The binder covers a patch of strands and adjoining loops, rich in charged side chains, on an alpha fucosidase A-like C-terminal domain-containing protein from Microbacteriaceae.

Target: MLLGSDDETLTVLPALPSVWARGAVTGLRARGGLVVDRLEWSPGRASLTVRRVPGAEWLVPADGTRLRTPRDAVPRVDGREVSGGLAIGTEPVRVDVEWRD

Starting antibody Fv: VH: EVQLQESGPSLVKPSQTLSLTCSVTGDSVSKYINSWIRKFPGNKLEYMGYILSKDRTSYHPSLKSRISITRDTSKNQYYLQLNSVTTEDTATYYCASGQPQVWGAGTTVTVSS VL: DIVLTQSPATLSVTPGDSVSLSCRASQSVSNSLHWYQQKSHESPRLLIKYVSYLLSGIPSRFSGSGSGTDFTLSINSVETEDFGMYFCQQDVNFLYTFGGGTKLEIK

Modelled complex:
Amino acid sequence: MLLGSDDETLTVLPALPSVWARGAVTGLRARGGLVVDRLEWSPGRASLTVRRVPGAEWLVPADGTRLRTPRDAVPRVDGREVSGGLAIGTEPVRVDVEWRD
Amino acid sequence: EVQLQESGPSLVKPSQTLSLTCSVTGDSVSKYINSWIRKFPGNKLEYMGYILSKDRTSYHPSLKSRISITRDTSKNQYYLQLNSVTTEDTATYYCASGQPQVWGAGTTVTVSS
Amino acid sequence: DIVLTQSPATLSVTPGDSVSLSCRASQSVSNSLHWYQQKSHESPRLLIKYVSYLLSGIPSRFSGSGSGTDFTLSINSVETEDFGMYFCQQDVNFLYTFGGGTKLEIK
Repeated sequence: MLLGSDDETLTVLPALPSVWARGAVTGLRARGGLVVDRLEWSPGRASLTVRRVPGAEWLVPADGTRLRTPRDAVPRVDGREVSGGLAIGTEPVRVDVEWRD
Repeated sequence: EVQLQESGPSLVKPSQTLSLTCSVTGDSVSKYINSWIRKFPGNKLEYMGYILSKDRTSYHPSLKSRISITRDTSKNQYYLQLNSVTTEDTATYYCASGQPQVWGAGTTVTVSS
Repeated sequence: DIVLTQSPATLSVTPGDSVSLSCRASQSVSNSLHWYQQKSHESPRLLIKYVSYLLSGIPSRFSGSGSGTDFTLSINSVETEDFGMYFCQQDVNFLYTFGGGTKLEIK
């Protein structure tokens, strides 16, 4: 499974097989009207572009969307670390994650 | 607002080590990707490398044998070391943070005998 | 290495003209392509991130388009403050690179 979700949480690469060391997928759907337009990964890194479909703004969690990442790596947006929930509106947000030992 | 300021020598002799400091104010250096980028005569930019959380680094392959980027969070600074310089390392050196969207003013370094 | 090739190297225009600057990647960078402006005696300034998203404070006459390997920065009705160097930059993997730049100058 490449993406898990519930109403408040988006889980990145929860069950990546070891033989898929690098890859990319497009158009993943998640709960709350989230669309991951692209998810890319390589050893120790992932990037995803995520947005909320128009008309789903009422589904925004009060404290933003929590990201769960491999090794609990802190996600970054625009080269800045994000603690807590991420506000995801209809504009795409690119999230970068790095978890190498 | 995050602000960056480069400091270090303006003249270095060939075969020496170039050492530069980037002083960060307005926020913690540990929260950002912190980069070194240089501009050669002729307006060509080169992304030299970066450092991020837990002191992980990535370097341009052509520089990997002679570059080191480090940081000191207690001083809110990060550093460039470039060993064994030649005249081809003459450039304006920038520190930059984020994507990067924040840049220092740049410092010009000449490598000459 | 992902090589970014910018063309033309120099573009001479009169204020009020509309222009397009090209950036081509040697392999796909998806949408991980950004545009910077550098005026004389200034540091580079990020104009556009992720192909088409203008940073706050950037005039709406700037726009970006493209995907994969072929990208364009457009300036509608160039103003005198727009002259300078323009660079594309990719960050799709561990190695970030810049294009060779396009100089926008007054005719």

Numbering is sequential along each chain, with no antibody scheme applied. All structures and binding changes here are computed, and none is confirmed by measurement. Each design is built on the incumbent, the best design so far, and compared with it.

## Design 1: CDR-H2 and CDR-L3

The mutant with heavy L52Y, S53E and R56P plus light F94S should bind less avidly than the incumbent. Originally, heavy Leu52 rests on target Glu98, heavy Ser53 hydrogen-bonds to target Glu81, heavy Arg56 engages target Arg100, and light Phe94 lies against target Arg45. The mutant has no reliable pose. Putting a glutamate beside Glu81 could cause repulsion, though any of the replacements may be responsible.

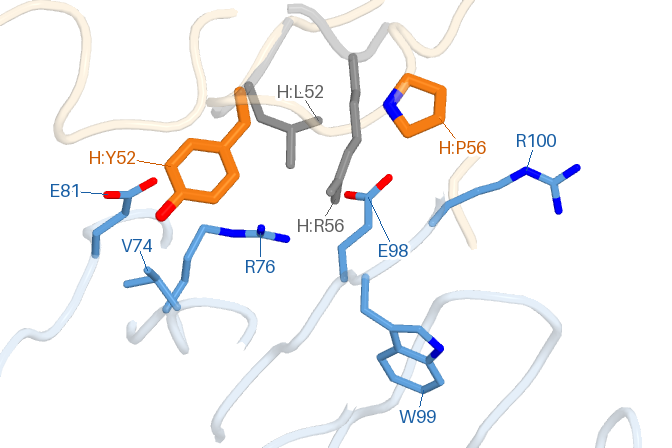
Heavy L52Y and R56P laid onto the earlier pose near target Glu98 and Arg100, with old side chains gray, new ones orange and target residues blue. Dashes in these pictures mark polar contacts in a single prediction; some don't hold up in repeat predictions, and the text doesn't count them.

## Design 2: Heavy 56 and the light loops

With heavy R56K and light S32Y, Y53M and N93W, predicted binding strength is lower than the incumbent's. Light Ser32 normally hydrogen-bonds to target Arg94, while light Asn93 skims target Arg45. Large aromatics may crowd these spots, and heavy Arg56's bond to the target Arg100 backbone is also at risk. The pose is too uncertain to tell.

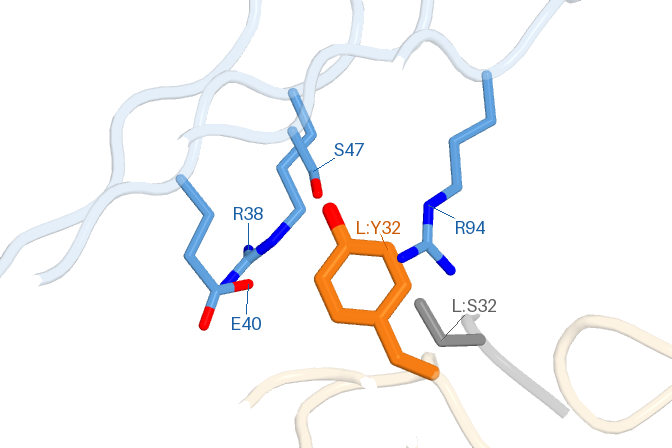
Light S32Y with target Arg38, Glu40, Ser47 and Arg94.

## Design 3: Heavy 33 and 52, light 50 and 94

Under heavy I33M and L52Q with light Y50D and F94L, predicted affinity drops sharply, and no dependable pose emerges. In the incumbent, heavy Ile33 sits against target Arg76 and Gly79, and light Tyr50 and Phe94 cover target Arg94 and Arg45. Aromatic rings suit arginine's flat, charged end, so removing both is a plausible cost.

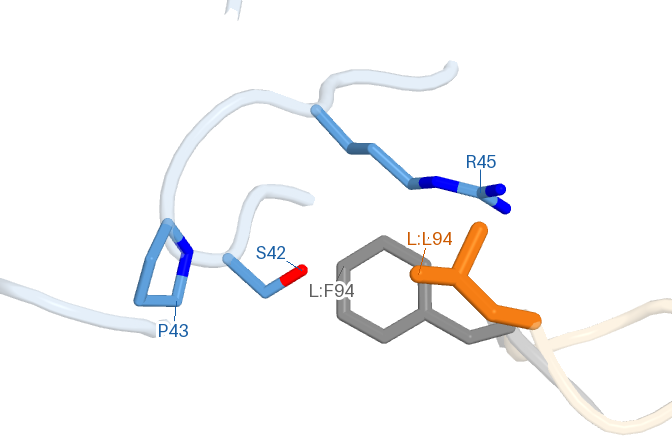
Light F94L laid onto the earlier pose beside target Ser42, Pro43 and Arg45.

## Design 4: Heavy 31

The heavy K31Q mutant should bind less avidly than the incumbent, and its placement is uncertain. In CDR-H1, Lys31 makes a backbone-to-backbone hydrogen bond with target Glu81. Glutamine could make that bond too, so this contact doesn't explain the result.

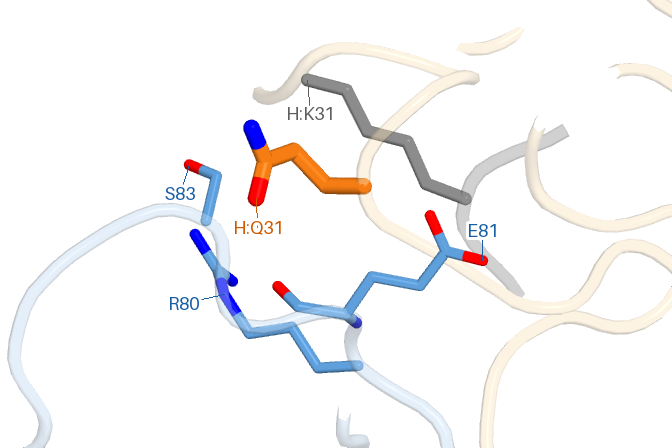
Heavy K31Q near target Arg80, Glu81 and Ser83.

## Design 5: Light 53

Modelled binding strength for light Y53M is about level with the incumbent's, which stays in place. In CDR-L2, Tyr53 rests on target Pro92, whereas methionine finds no lasting contact. Heavy Leu52 and light Phe94 also lose their packing on target Glu98 and Arg45. The ring at light 53 appears dispensable here.

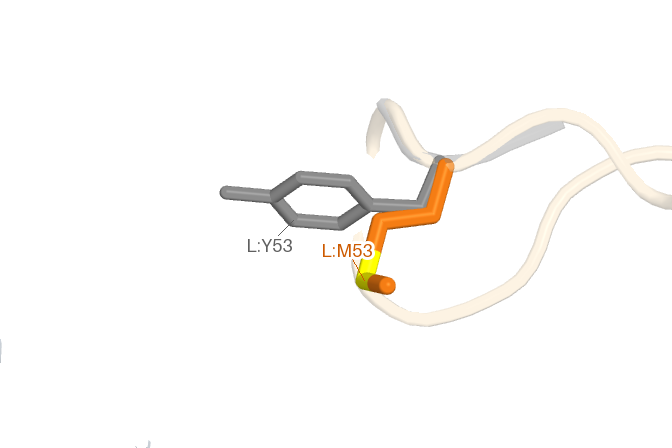
Light Y53M, with the old binder laid onto the new pose and no target residue near enough to draw.

## Design 6: Light 91

Under light D91G, computed affinity falls steeply. Asp91, in CDR-L3, holds target Arg94 through both a salt bridge and a backbone hydrogen bond. Glycine removes the charge and may loosen the loop, and the variant has no trustworthy pose. As a lone replacement, this is good evidence that the aspartate matters.

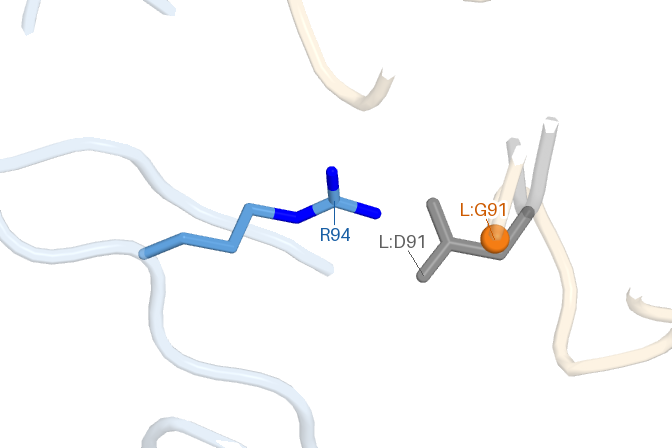
Light D91G beside target Arg94.

## Design 7: Heavy 101

The heavy Q101R mutant should bind far less avidly than the incumbent. Gln101, in CDR-H3, only brushes target Asp78. Arginine might seem a natural partner for that acid, but no convincing pose results. Light Lys49 already pairs with Asp78, so another long cation may be hard to accommodate.

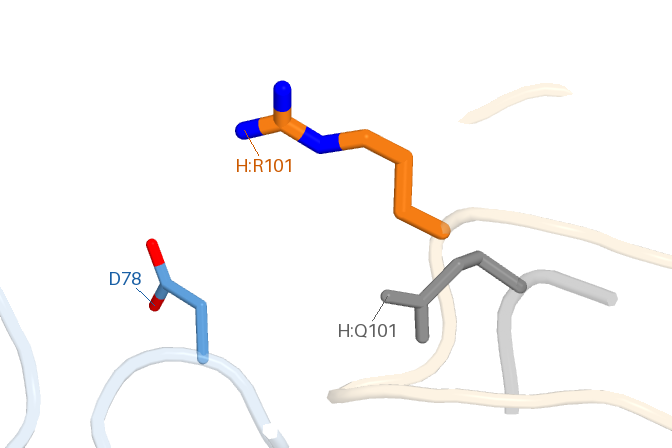
Heavy Q101R beside target Asp78.

## Design 8: CDR-H2 and both third loops

For heavy L52T and Q99H with light V92F and Y96F, predicted binding is much weaker than the incumbent's. Threonine shortens the side chain touching target Glu98. Beforehand, heavy Gln99 and light Val92 only graze target Asp78 and Glu40, and light Tyr96 has no stable partner. With the new pose unresolved, these sparse contacts hardly explain so large a drop.

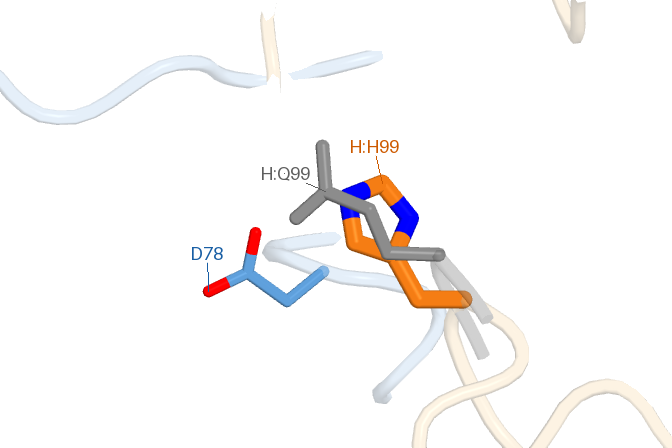
Heavy Q99H beside target Asp78.

## Design 9: Heavy 27

Under heavy D27S, expected affinity goes down a long way. Asp27, in CDR-H1, forms a salt bridge with target Arg80, which short, neutral serine cannot replace. The variant cannot be placed with confidence, suggesting that this ion pair helps secure the starting pose.

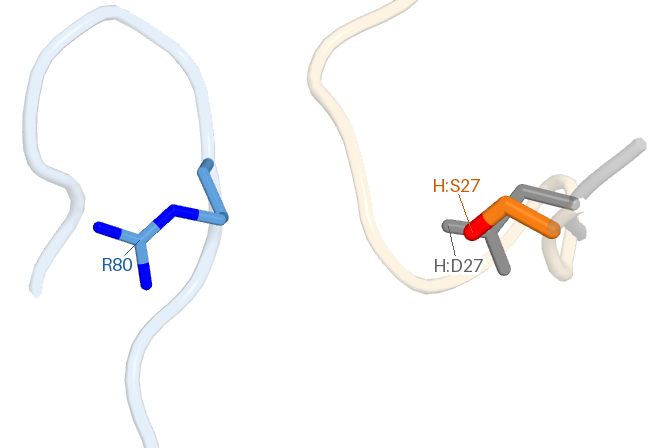
Heavy D27S beside target Arg80.

## Design 10: Heavy 30 and 101, light 30 and 94

The mutant with heavy S30Q and Q101E plus light S30N and F94Y should bind much less avidly than the incumbent. Both serines make only glancing contacts. Heavy Glu101 would put an acid near target Asp78, and light Tyr94 adds a hydroxyl to the ring against target Arg45. Repulsion is one possibility, but no firm pose supports it.

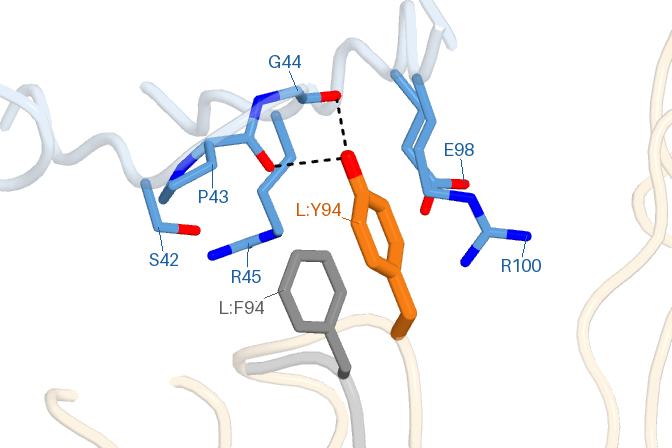
Light F94Y with target Pro43, Gly44, Arg45 and Glu98.

## Design 11: Around CDR-L2 and the third loops

With heavy G98Y and light K49R, Y50Q and N93E, modelled binding strength is far below the incumbent's, and the pose is unreliable. Heavy Gly98 lies near target Asp78 and Gly79, where tyrosine may not fit. Arginine keeps the charge of light Lys49, a framework residue paired with target Asp78, but changes its shape. Light Tyr50's ring on target Arg94 also goes.

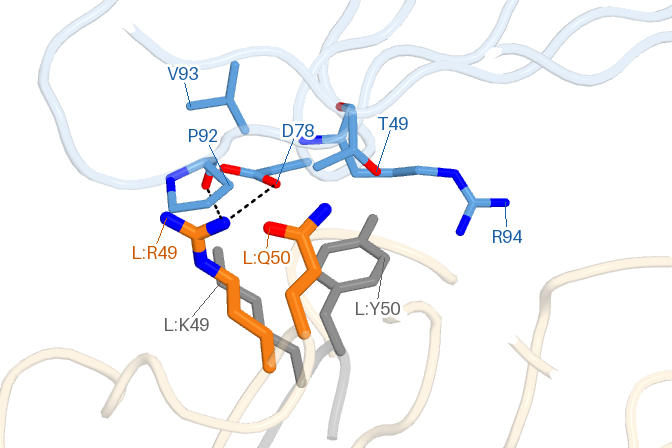
Light Y50Q and K49R near target Asp78, Pro92 and Arg94.

## Design 12: Aromatic replacements

Under heavy Y50W and light N31Y, K49Y and Y53F, predicted affinity plunges. Light Tyr49 cannot keep lysine's salt bridge to target Asp78, and heavy Trp50 is larger than the tyrosine that hydrogen-bonds to target Arg45. Either could matter, though without a credible pose neither can be singled out.

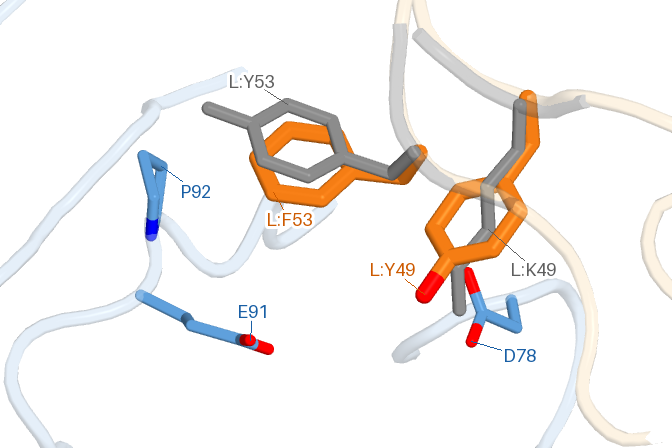
Light K49Y and Y53F laid onto the earlier pose near target Asp78, Glu91 and Pro92.

## Design 13: Heavy 52

The heavy L52F mutant should bind far more avidly than the incumbent, and takes its place. Like leucine, phenylalanine rests against target Glu98. The new contacts appear elsewhere: heavy Ser53 gains a backbone hydrogen bond to target Glu81, heavy Gln99 bonds backbone-to-backbone with target Asp78, and light Phe94 reaches target Asp96.

The broader ring probably seats CDR-H2 better, letting other loops settle. Tyrosine, glutamine and threonine appear here only alongside other replacements, so their own merits remain unknown.

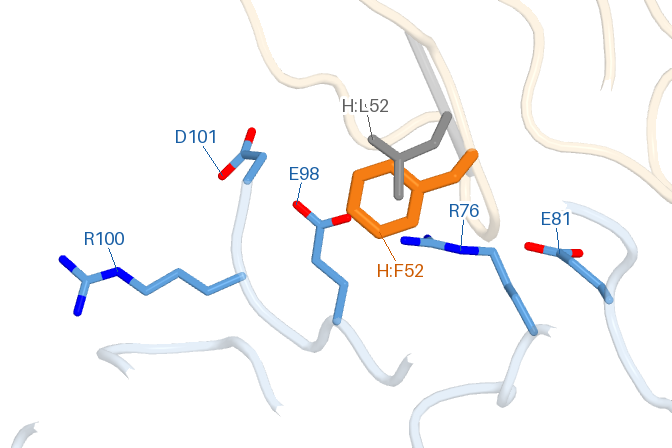
Heavy L52F among target Arg76, Glu81, Glu98 and Arg100.

## Design 14: Light 53 again

Predicted binding strength for light Y53F is roughly level with the incumbent's, so tyrosine stays. Tyr53 now only skims target Glu91, and phenylalanine makes no persistent contact. Together with the methionine result, this suggests a tolerant position.

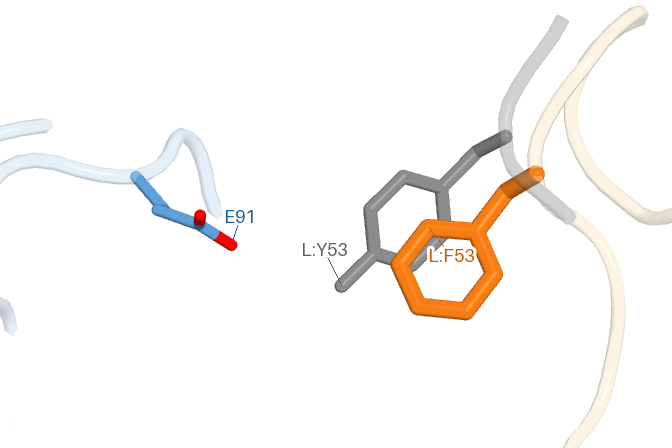
Light Y53F beside target Glu91.

## Design 15: Across the heavy loops

Under heavy Y32H, R56Y, S58D and G98N, computed affinity goes up, and all four are carried forward. Heavy Tyr56 lies against target Arg45 and Glu98, where arginine had only fleeting contacts in the incumbent. Heavy Asn98 settles on target Gly79, which glycine merely grazed. Heavy Asp58 just brushes target Arg45, and heavy His32 gives up tyrosine's hydrogen bond and packing with target Arg80.

The pose shifts as well. Heavy Ser30 gains a backbone hydrogen bond to target Arg76, and heavy Lys31 and Ile33 add packing on target Glu81 and Asp96. Heavy Asp27 loses its salt bridge to target Arg80 and heavy Tyr50 loses a bond to target Glu98, but heavy Lys31 escapes Arg80's like charge. Broader packing may outweigh the losses, though no single replacement can take the credit.

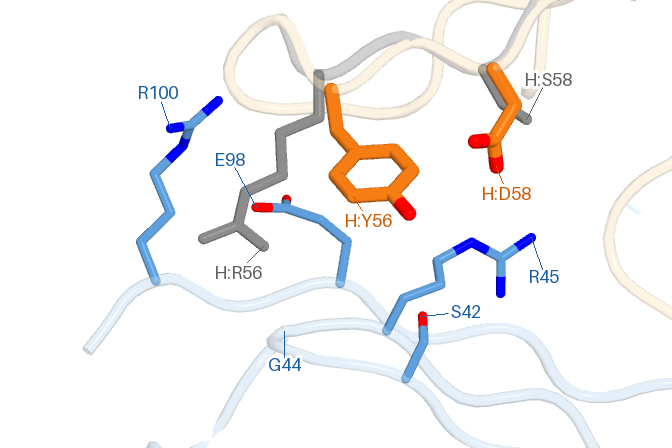
Heavy R56Y and S58D near target Arg45, Glu98 and Arg100, with the old binder laid onto the new pose.

## The resulting design and its target

The best design overall carries heavy Y32H, L52F, R56Y, S58D and G98N, with the light chain unchanged. It is predicted to bind far better than the start, with a confidently modelled interface.

Final sequence: VH: EVQLQESGPSLVKPSQTLSLTCSVTGDSVSKHINSWIRKFPGNKLEYMGYIFSKDYTDYHPSLKSRISITRDTSKNQYYLQLNSVTTEDTATYYCASNQPQVWGAGTTVTVSS VL: DIVLTQSPATLSVTPGDSVSLSCRASQSVSNSLHWYQQKSHESPRLLIKYVSYLLSGIPSRFSGSGSGTDFTLSINSVETEDFGMYFCQQDVNFLYTFGGGTKLEIK

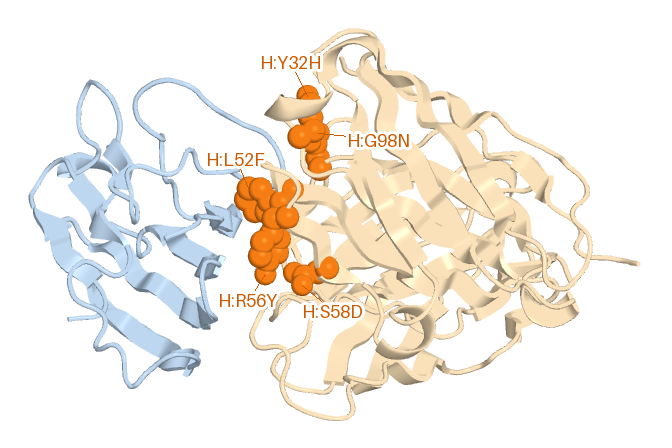
The whole final complex, with the target pale blue, the binder pale orange and side chains that differ from the start as orange spheres.

The predictions favor aromatic rings across the target's long, charged side chains. The clearest case is phenylalanine at heavy 52, which ends up against target Arg45, Arg76, Asp96, Val97 and Glu98. Heavy Tyr56, heavy Tyr50 and light Phe94 also gather around target Arg45, and heavy Ile33 supplies packing and a backbone bond at target Gly79.

On the light side, they favor keeping Asp91 at target Arg94, supported by Tyr50 and Tyr96, and the positive Lys49 between target Asp78 and Glu91. Light 53 tolerates methionine or phenylalanine in the poses tested. Heavy Asp27 matters in the starting pose, although its salt bridge is absent from the final one.

The predictions argue against removing the acid at light 91, putting glutamine at heavy 31, or placing arginine at heavy 101 simply because a target acid lies nearby.